The target is the SCP2 domain-containing protein from Bacillus weihaiensis, possibly one domain of it: MSLNLFVDSLKKKNYVLTEMIQTSLFVELQYHHEQSEYIHVTRKFVEKLDGTPNKVDIKIVGDKNDIYDVFENKVTLKQLLTLNQIVIKGSYRHFLKIDSLIRLC

The starting binder is a nanobody, numbered here straight along the chain: QVQLQESGGGLVQAGGSLRLSCAGSGRFSSVDILAWFRQAPGKEREFVSSIFTEDGVTVYRDSVKGRFTIARDNAANAVYLQMNSLKPEDTAVYYCAAKRNVLSEDYWGQGTQVTVSS

This is the structural model for those sequences.
Amino acid sequence: MSLNLFVDSLKKKNYVLTEMIQTSLFVELQYHHEQSEYIHVTRKFVEKLDGTPNKVDIKIVGDKNDIYDVFENKVTLKQLLTLNQIVIKGSYRHFLKIDSLIRLC
Amino acid sequence: QVQLQESGGGLVQAGGSLRLSCAGSGRFSSVDILAWFRQAPGKEREFVSSIFTEDGVTVYRDSVKGRFTIARDNAANAVYLQMNSLKPEDTAVYYCAAKRNVLSEDYWGQGTQVTVSS
Repeated sequence: MSLNLFVDSLKKKNYVLTEMIQTSLFVELQYHHEQSEYIHVTRKFVEKLDGTPNKVDIKIVGDKNDIYDVFENKVTLKQLLTLNQIVIKGSYRHFLKIDSLIRLC
Repeated sequence: QVQLQESGGGLVQAGGSLRLSCAGSGRFSSVDILAWFRQAPGKEREFVSSIFTEDGVTVYRDSVKGRFTIARDNAANAVYLQMNSLKPEDTAVYYCAAKRNVLSEDYWGQGTQVTVSS
């Protein structure tokens, strides 16, 4: 639900993607005890994937409720990382870009 | 505009293989995503596989991963779905789709029937 709203918001704000995204990114949201969700973020579009991609650039691992609080602007991904409530695998620079994109929505 | 035409469907026994083709015309080279969907009678259309034209990354529905392969042929303006180890639950009309996300435009073929007998 909240992830879909985030994706839909970015589709309406194409100029934000052009300004912030230089390389396409495949992001995995890996939830404890639940199926992962995947998004593809490019300079042209953002898409929630309906399957598993053959590469992932960033993994964000944590509880689904905690990560969804980020999409509801109750907390940032960086705050969750500082509190050890999520783990990231991949580029910290890309992680910060994703966190910034969420805050702009 | 983008026009899509599927071919290669048919009747096959369980465990068999089929290769679906989707021929594109018009502004086919400008699409961002090429995909296959399928729809069985009385069910909602469901995602099968996609390929992103910018980076070539593929995505598969979990139930077909390892059995189906999507491939793109830029020279022929085509996308293919190789379907191996077919099961009766794969029986459906298969649709080729193209998306231009910048313009929010989705294009669909007319579909090709795949029937897998037990």

The site is a patch with mixed chemistry. The target offers greasy surface at Phe26, Phe45 and Leu49, charge at Lys44, Glu47 and Lys55, and a loop running from Asp50 to Lys55. The nanobody meets it mostly with its second and third binding loops, CDR2 and CDR3. In CDR2, Phe52 lies against Phe26, His40, Phe45 and Leu49, Val57 covers Phe26 and Lys55, and Val59 sits on Gly51, Thr52 and Pro53. The backbones of Thr58 and Tyr60 pair with those of Asn54 and Thr52. In CDR3, Lys99 makes a salt bridge with Glu47. Structures and binding effects alike are computed here; nothing has been measured.

Is the Glu54→Gln, Val59→Tyr, Lys99→Arg, Val102→Glu mutant a weaker or stronger partner for the target? Glu54 has no steady contact, Val59 and Lys99 do the work just described, and Val102, in CDR3, rests on Lys44. Much weaker, the model predicts, so the parent stays. No trustworthy placement emerges for the mutant, so there are no new contacts to read. One plausible strain is the bulky tyrosine where a compact valine sat, but four substitutions came together and none can be blamed alone.

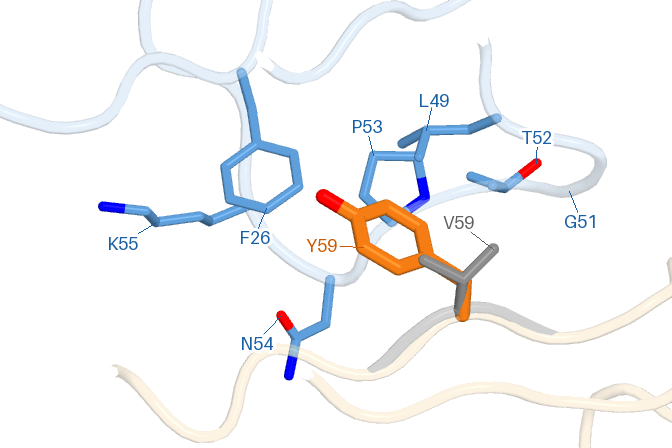
Val59→Tyr laid onto the parent's pose, old side chain gray, new one orange, and target residues including Gly51, Thr52 and Pro53 blue. Only one of the repeated predictions is pictured each time, with dashes for its possible hydrogen bonds; the text follows the consensus of the predictions, so the two can differ.

Is it true, as my colleague thinks, that the Asn101→Arg mutant is predicted to bind more poorly than the parent? I would value your opinion. Asn101 is in CDR3, against Phe45 and hydrogen-bonded to Glu47. No, it is predicted to bind more strongly, and it becomes the new parent. Arg101 keeps Phe45, adds a hydrogen bond to His40 and forms a salt bridge with Glu47, while the binder's Asp32 lets go of Lys44. The likely reason is charge: a positive side chain suits an acidic neighbour.

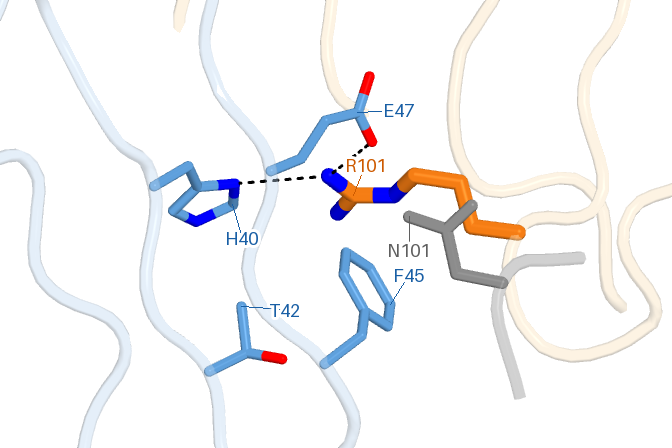
Asn101→Arg beside target residues His40, Thr42, Phe45 and Glu47.

Weaker or stronger: the binder with Phe52→Leu, Asp55→Asn and Val59→Ile? All three are in CDR2. In the new parent Phe52 covers Phe26, His40 and Leu49, Asp55 hydrogen-bonds to Ser24, and Val59 keeps its place on Gly51, Thr52 and Pro53. Weaker, by prediction, and the parent stands. Ile59 holds its old neighbours and reaches Leu49 as well, but Leu52 keeps only Phe26, and Asn55 merely grazes Ser24 and Phe26. Perhaps leucine, smaller and not aromatic, covers too little, though the trio doesn't prove it.

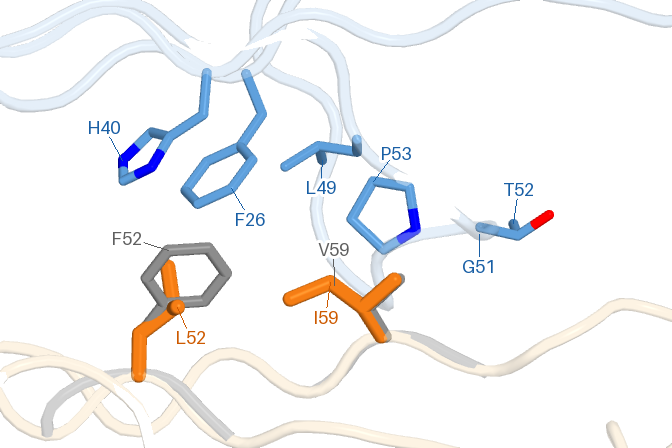
Val59→Ile and Phe52→Leu near target residues Phe26, His40, Leu49, Gly51, Thr52 and Pro53.

If leucine is small, what about something large? Is the Ile33→Leu, Phe52→Trp, Val59→Ile, Val102→Thr mutant a weaker or stronger partner? Ile33, in CDR1, only skims Glu47; Phe52, Val59 and Val102 hold the contacts already described. Much weaker, it is predicted, and the parent is kept. Yet Trp52 lies against Phe26, His40, Phe45 and Glu47, giving up only Leu49. Ile59 matches valine's contacts, Thr102 has a looser hold on Lys44, and Leu33 touches nothing steadily. These contacts don't explain so large a drop.

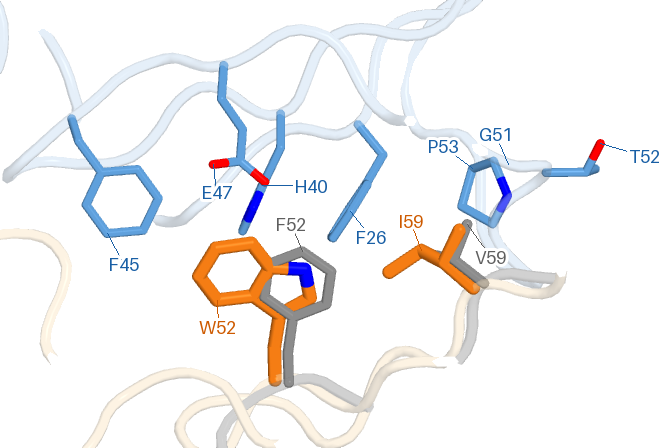
Val59→Ile and Phe52→Trp near target residues including Phe26, His40, Phe45 and Glu47.

Is it true, as my colleague thinks, that the Phe52→Asp, Val57→Glu, Arg101→Tyr mutant is predicted to be a poorer binder than the parent? Phe52 and Val57 both cover Phe26, and Arg101 holds His40, Phe45 and Glu47. Yes, your colleague is right, and the predicted loss is large; the parent remains. The model can't place this mutant with confidence, so its contacts are unknown. A reasonable inference is that two acids are poor substitutes for greasy side chains beside a phenylalanine.

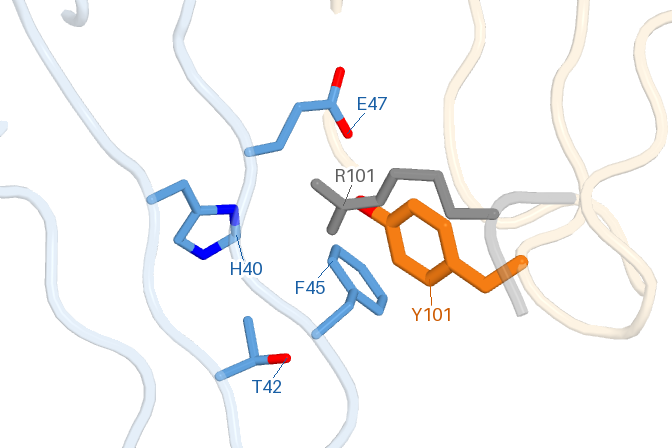
Arg101→Tyr laid onto the parent's pose, with target residues His40, Thr42, Phe45 and Glu47.

Weaker or stronger: the binder with Ile33→Phe, Val57→Ile and Thr58→Ala? Ile33 has only that faint touch on Glu47, and Val57 covers Phe26 and Lys55. Thr58 bonds to Asn54 through its backbone and also through its side chain. Weaker, the prediction says, and the parent continues. Phe33 now reaches His40, Phe45 and Glu47, Ile57 keeps both of valine's neighbours, and Ala58 keeps the backbone bonds but loses the side-chain one. More contact at position 33 brings no predicted gain, and the contacts alone don't say which change costs most.

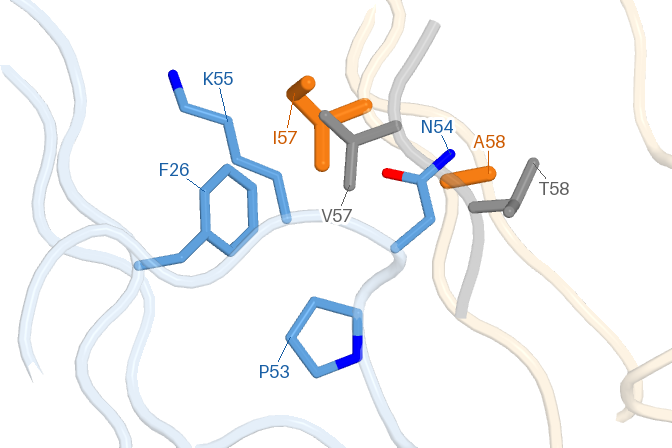
Val57→Ile and Thr58→Ala near target residues Phe26, Pro53, Asn54 and Lys55.

Now a single substitution. Is the Val59→Pro mutant a weaker or stronger partner? Val59 lies on Gly51, Thr52 and Pro53, between two residues whose backbones pair with the target. Far weaker, it is predicted, so the parent holds. No reliable pose comes out. Proline stiffens the backbone and has no backbone N–H to offer, which probably suits this paired stretch badly. Here, at least, the predicted loss belongs to one residue.

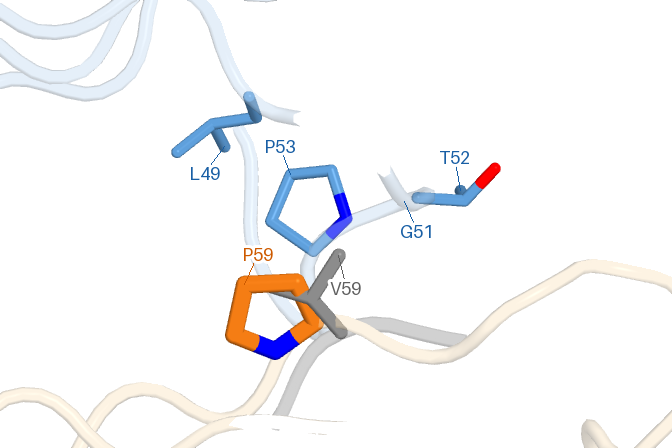
Val59→Pro beside target residues Leu49, Gly51, Thr52 and Pro53.

Is it true, as my colleague suspects, that the Glu54→Asp, Val57→Glu, Lys99→Gln, Arg101→Asn mutant is predicted to bind more poorly than the parent? Neither Glu54 nor Lys99 has a steady contact in this parent, while Val57 and Arg101 are both engaged. Yes, and by a wide margin in the prediction; the parent stays. The mutant's placement is too uncertain to interpret. CDR3 has given up two positive charges in the neighbourhood of Glu47, a likely handicap, though the four changes can't be separated.

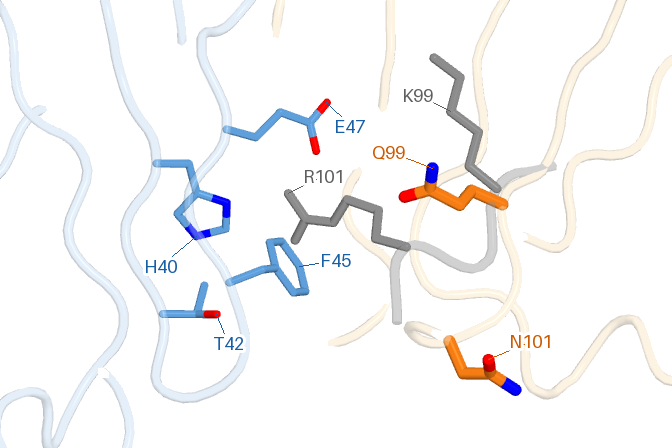
Arg101→Asn and Lys99→Gln laid onto the parent's pose, with target residues His40, Thr42, Phe45 and Glu47.

Weaker or stronger: the binder with Phe52→Tyr, Val57→Gly, Thr58→Asn and Val59→Leu? These are four neighbours or near neighbours in CDR2, holding Phe26, His40, Leu49 and the loop from Gly51 to Lys55. Weaker, as modelled, and the parent is unchanged. There are real gains: Tyr52 reaches Phe45 and hydrogen-bonds to Glu47, Asp32 recovers its salt bridge with Lys44, and Asp55 bonds to His40. But Leu59 trades Thr52 for Leu49, Asn58 keeps only the paired backbone bond, and Gly57 hardly meets Phe26. Glycine has no side chain to cover anything, which may outweigh the gains.

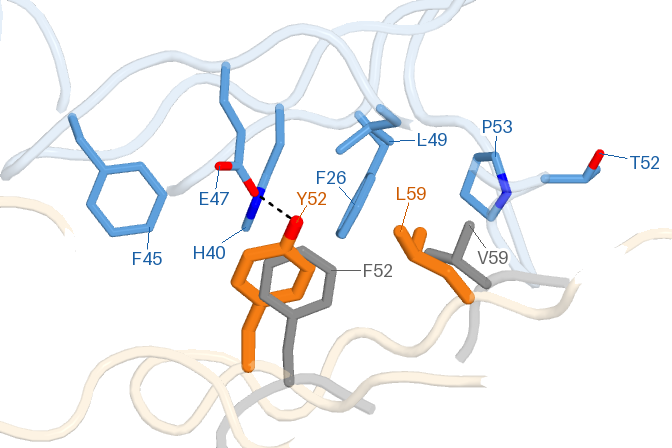
Phe52→Tyr and Val59→Leu near target residues including Phe26, His40, Glu47 and Leu49.

Is the Ile33→Val, Phe52→Ile, Val59→Ala, Arg101→Tyr mutant a weaker or stronger partner? The parent's Phe52, Val59 and Arg101 are all firmly engaged; Ile33 is marginal. Much weaker, according to the prediction, and the parent goes on. Again the model finds no dependable pose. Three greasy side chains shrink at once, so lost coverage is a fair guess, but the loss of arginine's charge is mixed in with it.

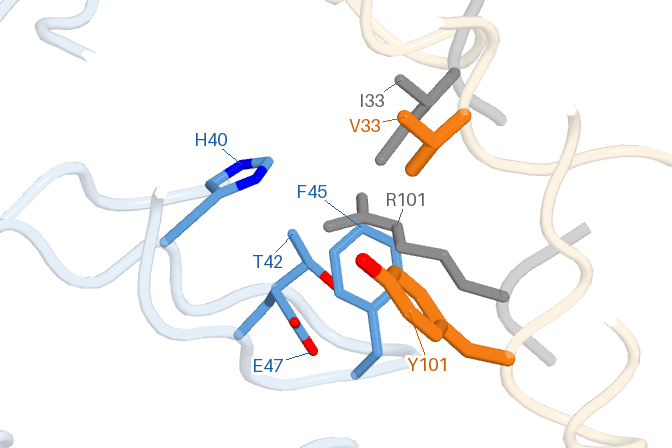
Arg101→Tyr and Ile33→Val near target residues His40, Thr42, Phe45 and Glu47.

Is it true, as my colleague thinks, that the Phe52→Tyr, Val59→Ser, Val102→Ala mutant is predicted to bind less well than the parent? Phe52 covers Phe26, His40 and Leu49, Val59 the Gly51–Pro53 stretch, and Val102 rests on Lys44. Yes, plainly weaker in the prediction, and the parent stays. Tyr52 bonds to Glu47 but leaves Leu49. Ser59 hydrogen-bonds to the backbone of Gly51 and Thr52, and Ala102 only skims Lys44 and Phe45. Asp32 regains Lys44, too. New polar bonds apparently don't repay the greasy coverage given up, though that remains an inference.

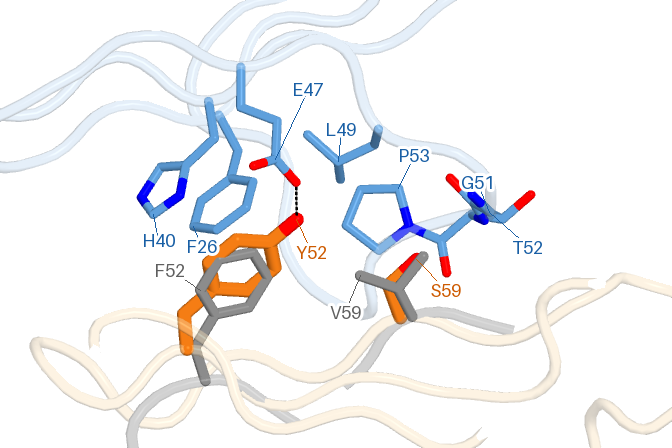
Phe52→Tyr and Val59→Ser near target residues including Phe26, Glu47, Gly51 and Thr52.

Weaker or stronger: the binder with Val57→Glu, Lys99→Gln, Arg100→Leu and Arg101→Asn? Val57 covers Phe26 and Lys55, Arg101 grips Glu47, and the other two have no steady contact. Far weaker, it is predicted; the parent is retained. No confident placement is available. The mutant loses three positive charges and gains a negative one, a poor match for Glu47, if not necessarily the whole story.

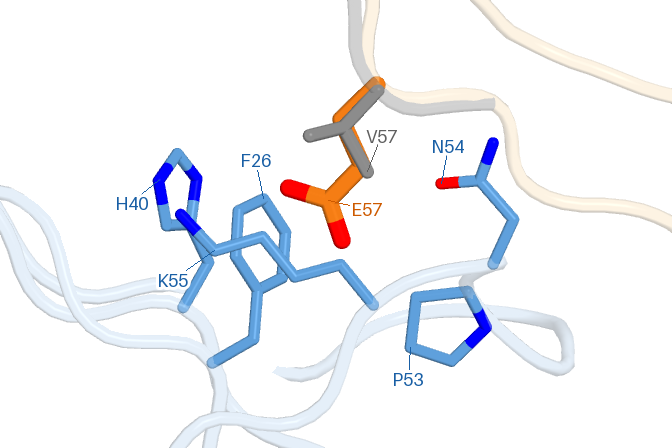
Val57→Glu laid onto the parent's pose, with target residues including Phe26, Asn54 and Lys55.

Is the Asp55→Leu, Thr58→Ala, Lys99→Arg mutant a weaker or stronger partner? Asp55 hydrogen-bonds to Ser24, Thr58 bonds to Asn54 through backbone and side chain, and Lys99 touches nothing steadily. Stronger, it is predicted, and this mutant becomes the parent. Surprisingly, its contacts look thinner. Leu55 just grazes Ser24, Ala58 keeps only backbone bonds, Arg99 is still without a steady partner, and Val102 loosens from Lys44. The contacts don't explain the gain, and the three substitutions share it.

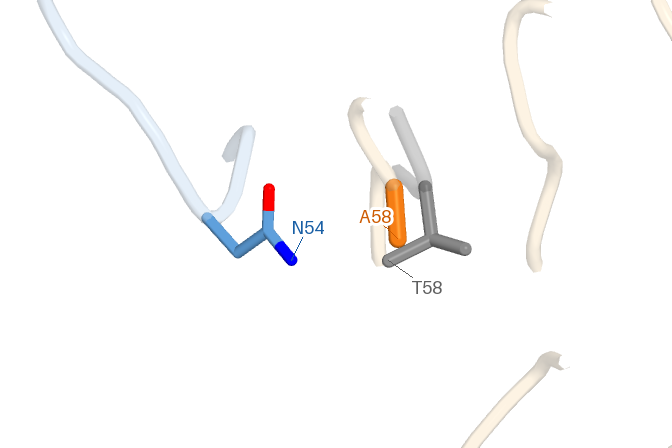
Thr58→Ala beside the target's Asn54.

Is it true, as my colleague thinks, that the Val102→Thr mutant is predicted to bind more poorly than this new parent? Val102 now lightly touches Lys44 and Phe45. No, predicted binding is comparable, so the parent is kept. Thr102 touches the same two residues just as lightly, although Asp62, in the framework, loses a hydrogen bond to Gln35. Threonine is close to valine in size, and at so loose a contact the added polarity seems to matter little.

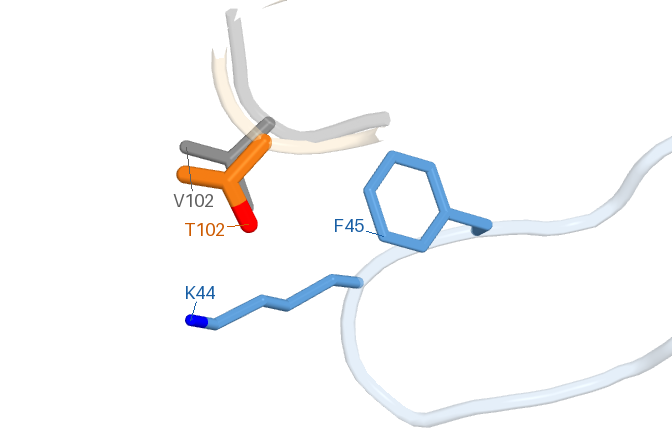
Val102→Thr beside target residues Lys44 and Phe45.

Weaker or stronger: the binder with Val57→Asn alone? Val57 still covers Phe26 and Lys55. Weaker, the model predicts, and the parent stays. Asn57 remains against Phe26 but loses Lys55, and the Asp62 bond to Gln35 goes as well. A polar side chain is probably a poorer cover for this spot than a greasy one, and this time no other substitution clouds the comparison.

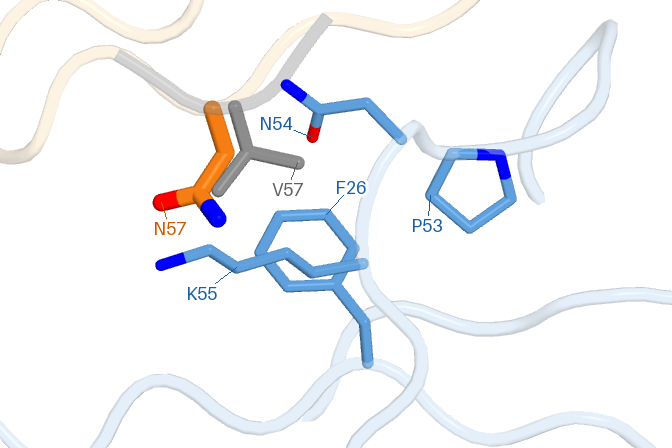
Val57→Asn near target residues Phe26, Pro53, Asn54 and Lys55.

Is the Ile33→Leu mutant a weaker or stronger partner? In this parent, Ile33 has no steady contact with the target. Weaker, it is predicted, so the parent remains. Leu33 makes no steady contact either, and Arg99 even gains a salt bridge with Glu47. The contacts don't account for the loss; an effect within the binder is possible, but unseen here.

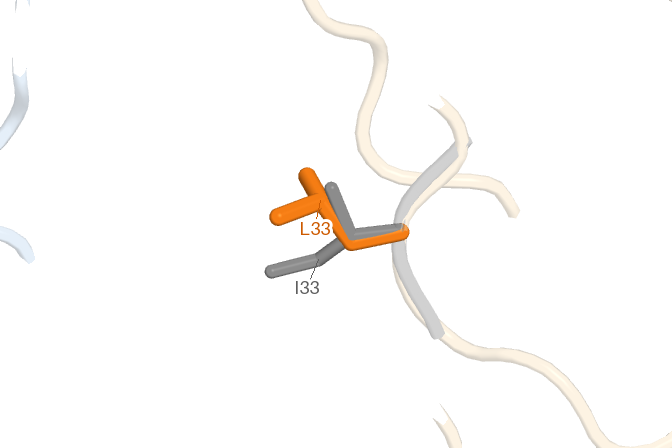
Ile33→Leu, with the old binder laid onto the new pose and no target residue close enough to draw.

Is it true, as my colleague thinks, that the Phe52→Leu, Glu54→Asp, Ala58→Thr, Arg101→Asn mutant is predicted to be the poorer binder? Phe52 and Arg101 are engaged as before, Ala58 bonds through its backbone, and Glu54 is idle. Yes, much poorer, and the parent stands. Thr58 regains its side-chain bond to Asn54, and Asp32 its salt bridge with Lys44. But Leu52 drops Leu49, Asp54 stays idle, and Asn101 only brushes Lys44 and Phe45. Neutral asparagine can't replace arginine's salt bridge with Glu47, which probably contributes.

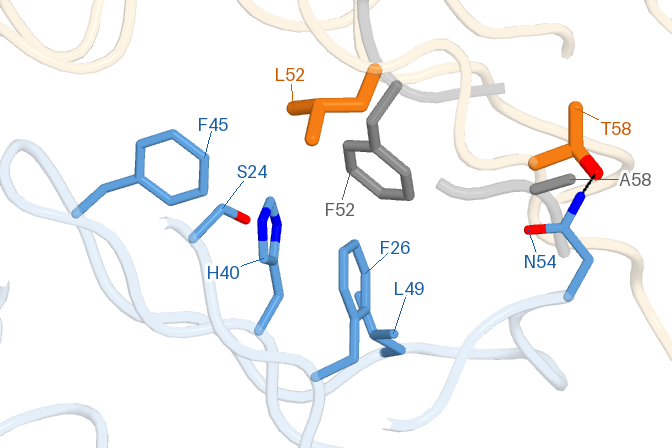
Phe52→Leu and Ala58→Thr near target residues including Phe26, His40, Leu49 and Asn54.

Weaker or stronger: the binder with Ile33→Leu, Arg101→Ser, Val102→Thr and Glu105→Leu? Arg101 holds His40, Phe45 and Glu47, Val102 has its light touch, and Ile33 and Glu105 have no steady contact. Stronger, by prediction, and this mutant is the new parent. Ser101 and Thr102 make only faint contacts, and Leu33 and Leu105 none that last. Arg99, however, now lies against Phe45 and forms a salt bridge with Glu47, while Glu54 hydrogen-bonds to Ser24. Perhaps Arg99 takes over the charge pairing that Arg101 gave up. The credit belongs to the set.

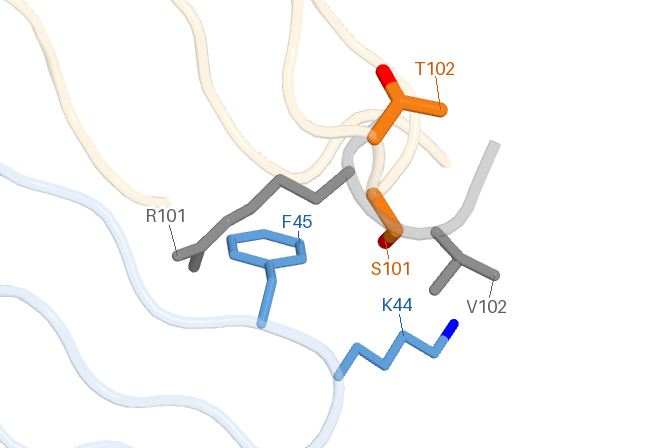
Arg101→Ser and Val102→Thr, with the old binder laid onto the new pose, beside target residues Lys44 and Phe45.

That mutant is the best of the series, predicted to be far stronger than the starting binder, with moderate confidence in its modelled interface: QVQLQESGGGLVQAGGSLRLSCAGSGRFSSVDLLAWFRQAPGKEREFVSSIFTELGVAVYRDSVKGRFTIARDNAANAVYLQMNSLKPEDTAVYYCAARRSTLSLDYWGQGTQVTVSS

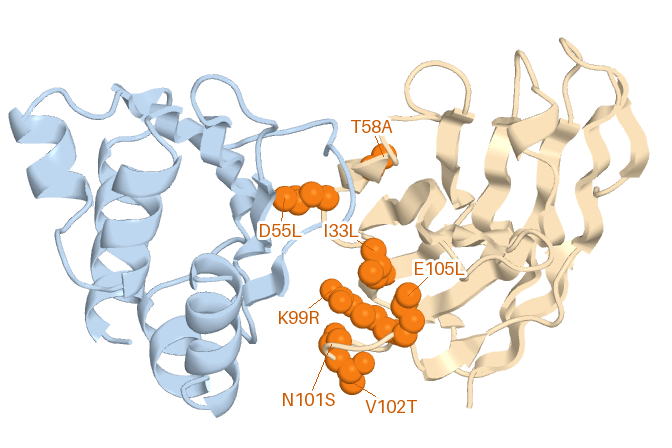
The whole final complex, target pale blue and binder pale orange, with side chains that differ from the start as orange spheres.

So what does this target want from a binder? The predictions favor a greasy CDR2. Keep an aromatic phenylalanine at 52, over Phe26, His40 and Leu49: every replacement tried there came in a losing mutant, though always with company. Keep valine at 57, where asparagine alone is predicted to weaken binding and glutamate appears only in heavy losses. Keep a compact, greasy valine at 59, over Gly51, Thr52 and Pro53, and above all avoid proline. At 58 the backbone bonds to Asn54 persist in the best design without threonine's side chain, so alanine is acceptable there.

In CDR3, the predictions favor a positive side chain facing Glu47. Arginine at 101 supplies it in the intermediate parents and arginine at 99 in the final one, where Leu103 also covers Lys11 and Phe45. Avoid stripping positive charge from both positions. Position 102 tolerates valine or threonine. Position 33 depends on its surroundings: leucine alone is predicted to hurt, yet it is part of the best design. Leucines at 55 and 105 also belong to winning sets, but neither has been tested alone.

Finally, a new contact is not a predicted gain in itself. Several mutants here pick up salt bridges or hydrogen bonds and still fall behind, so ask what each substitution gives up as well as what it adds.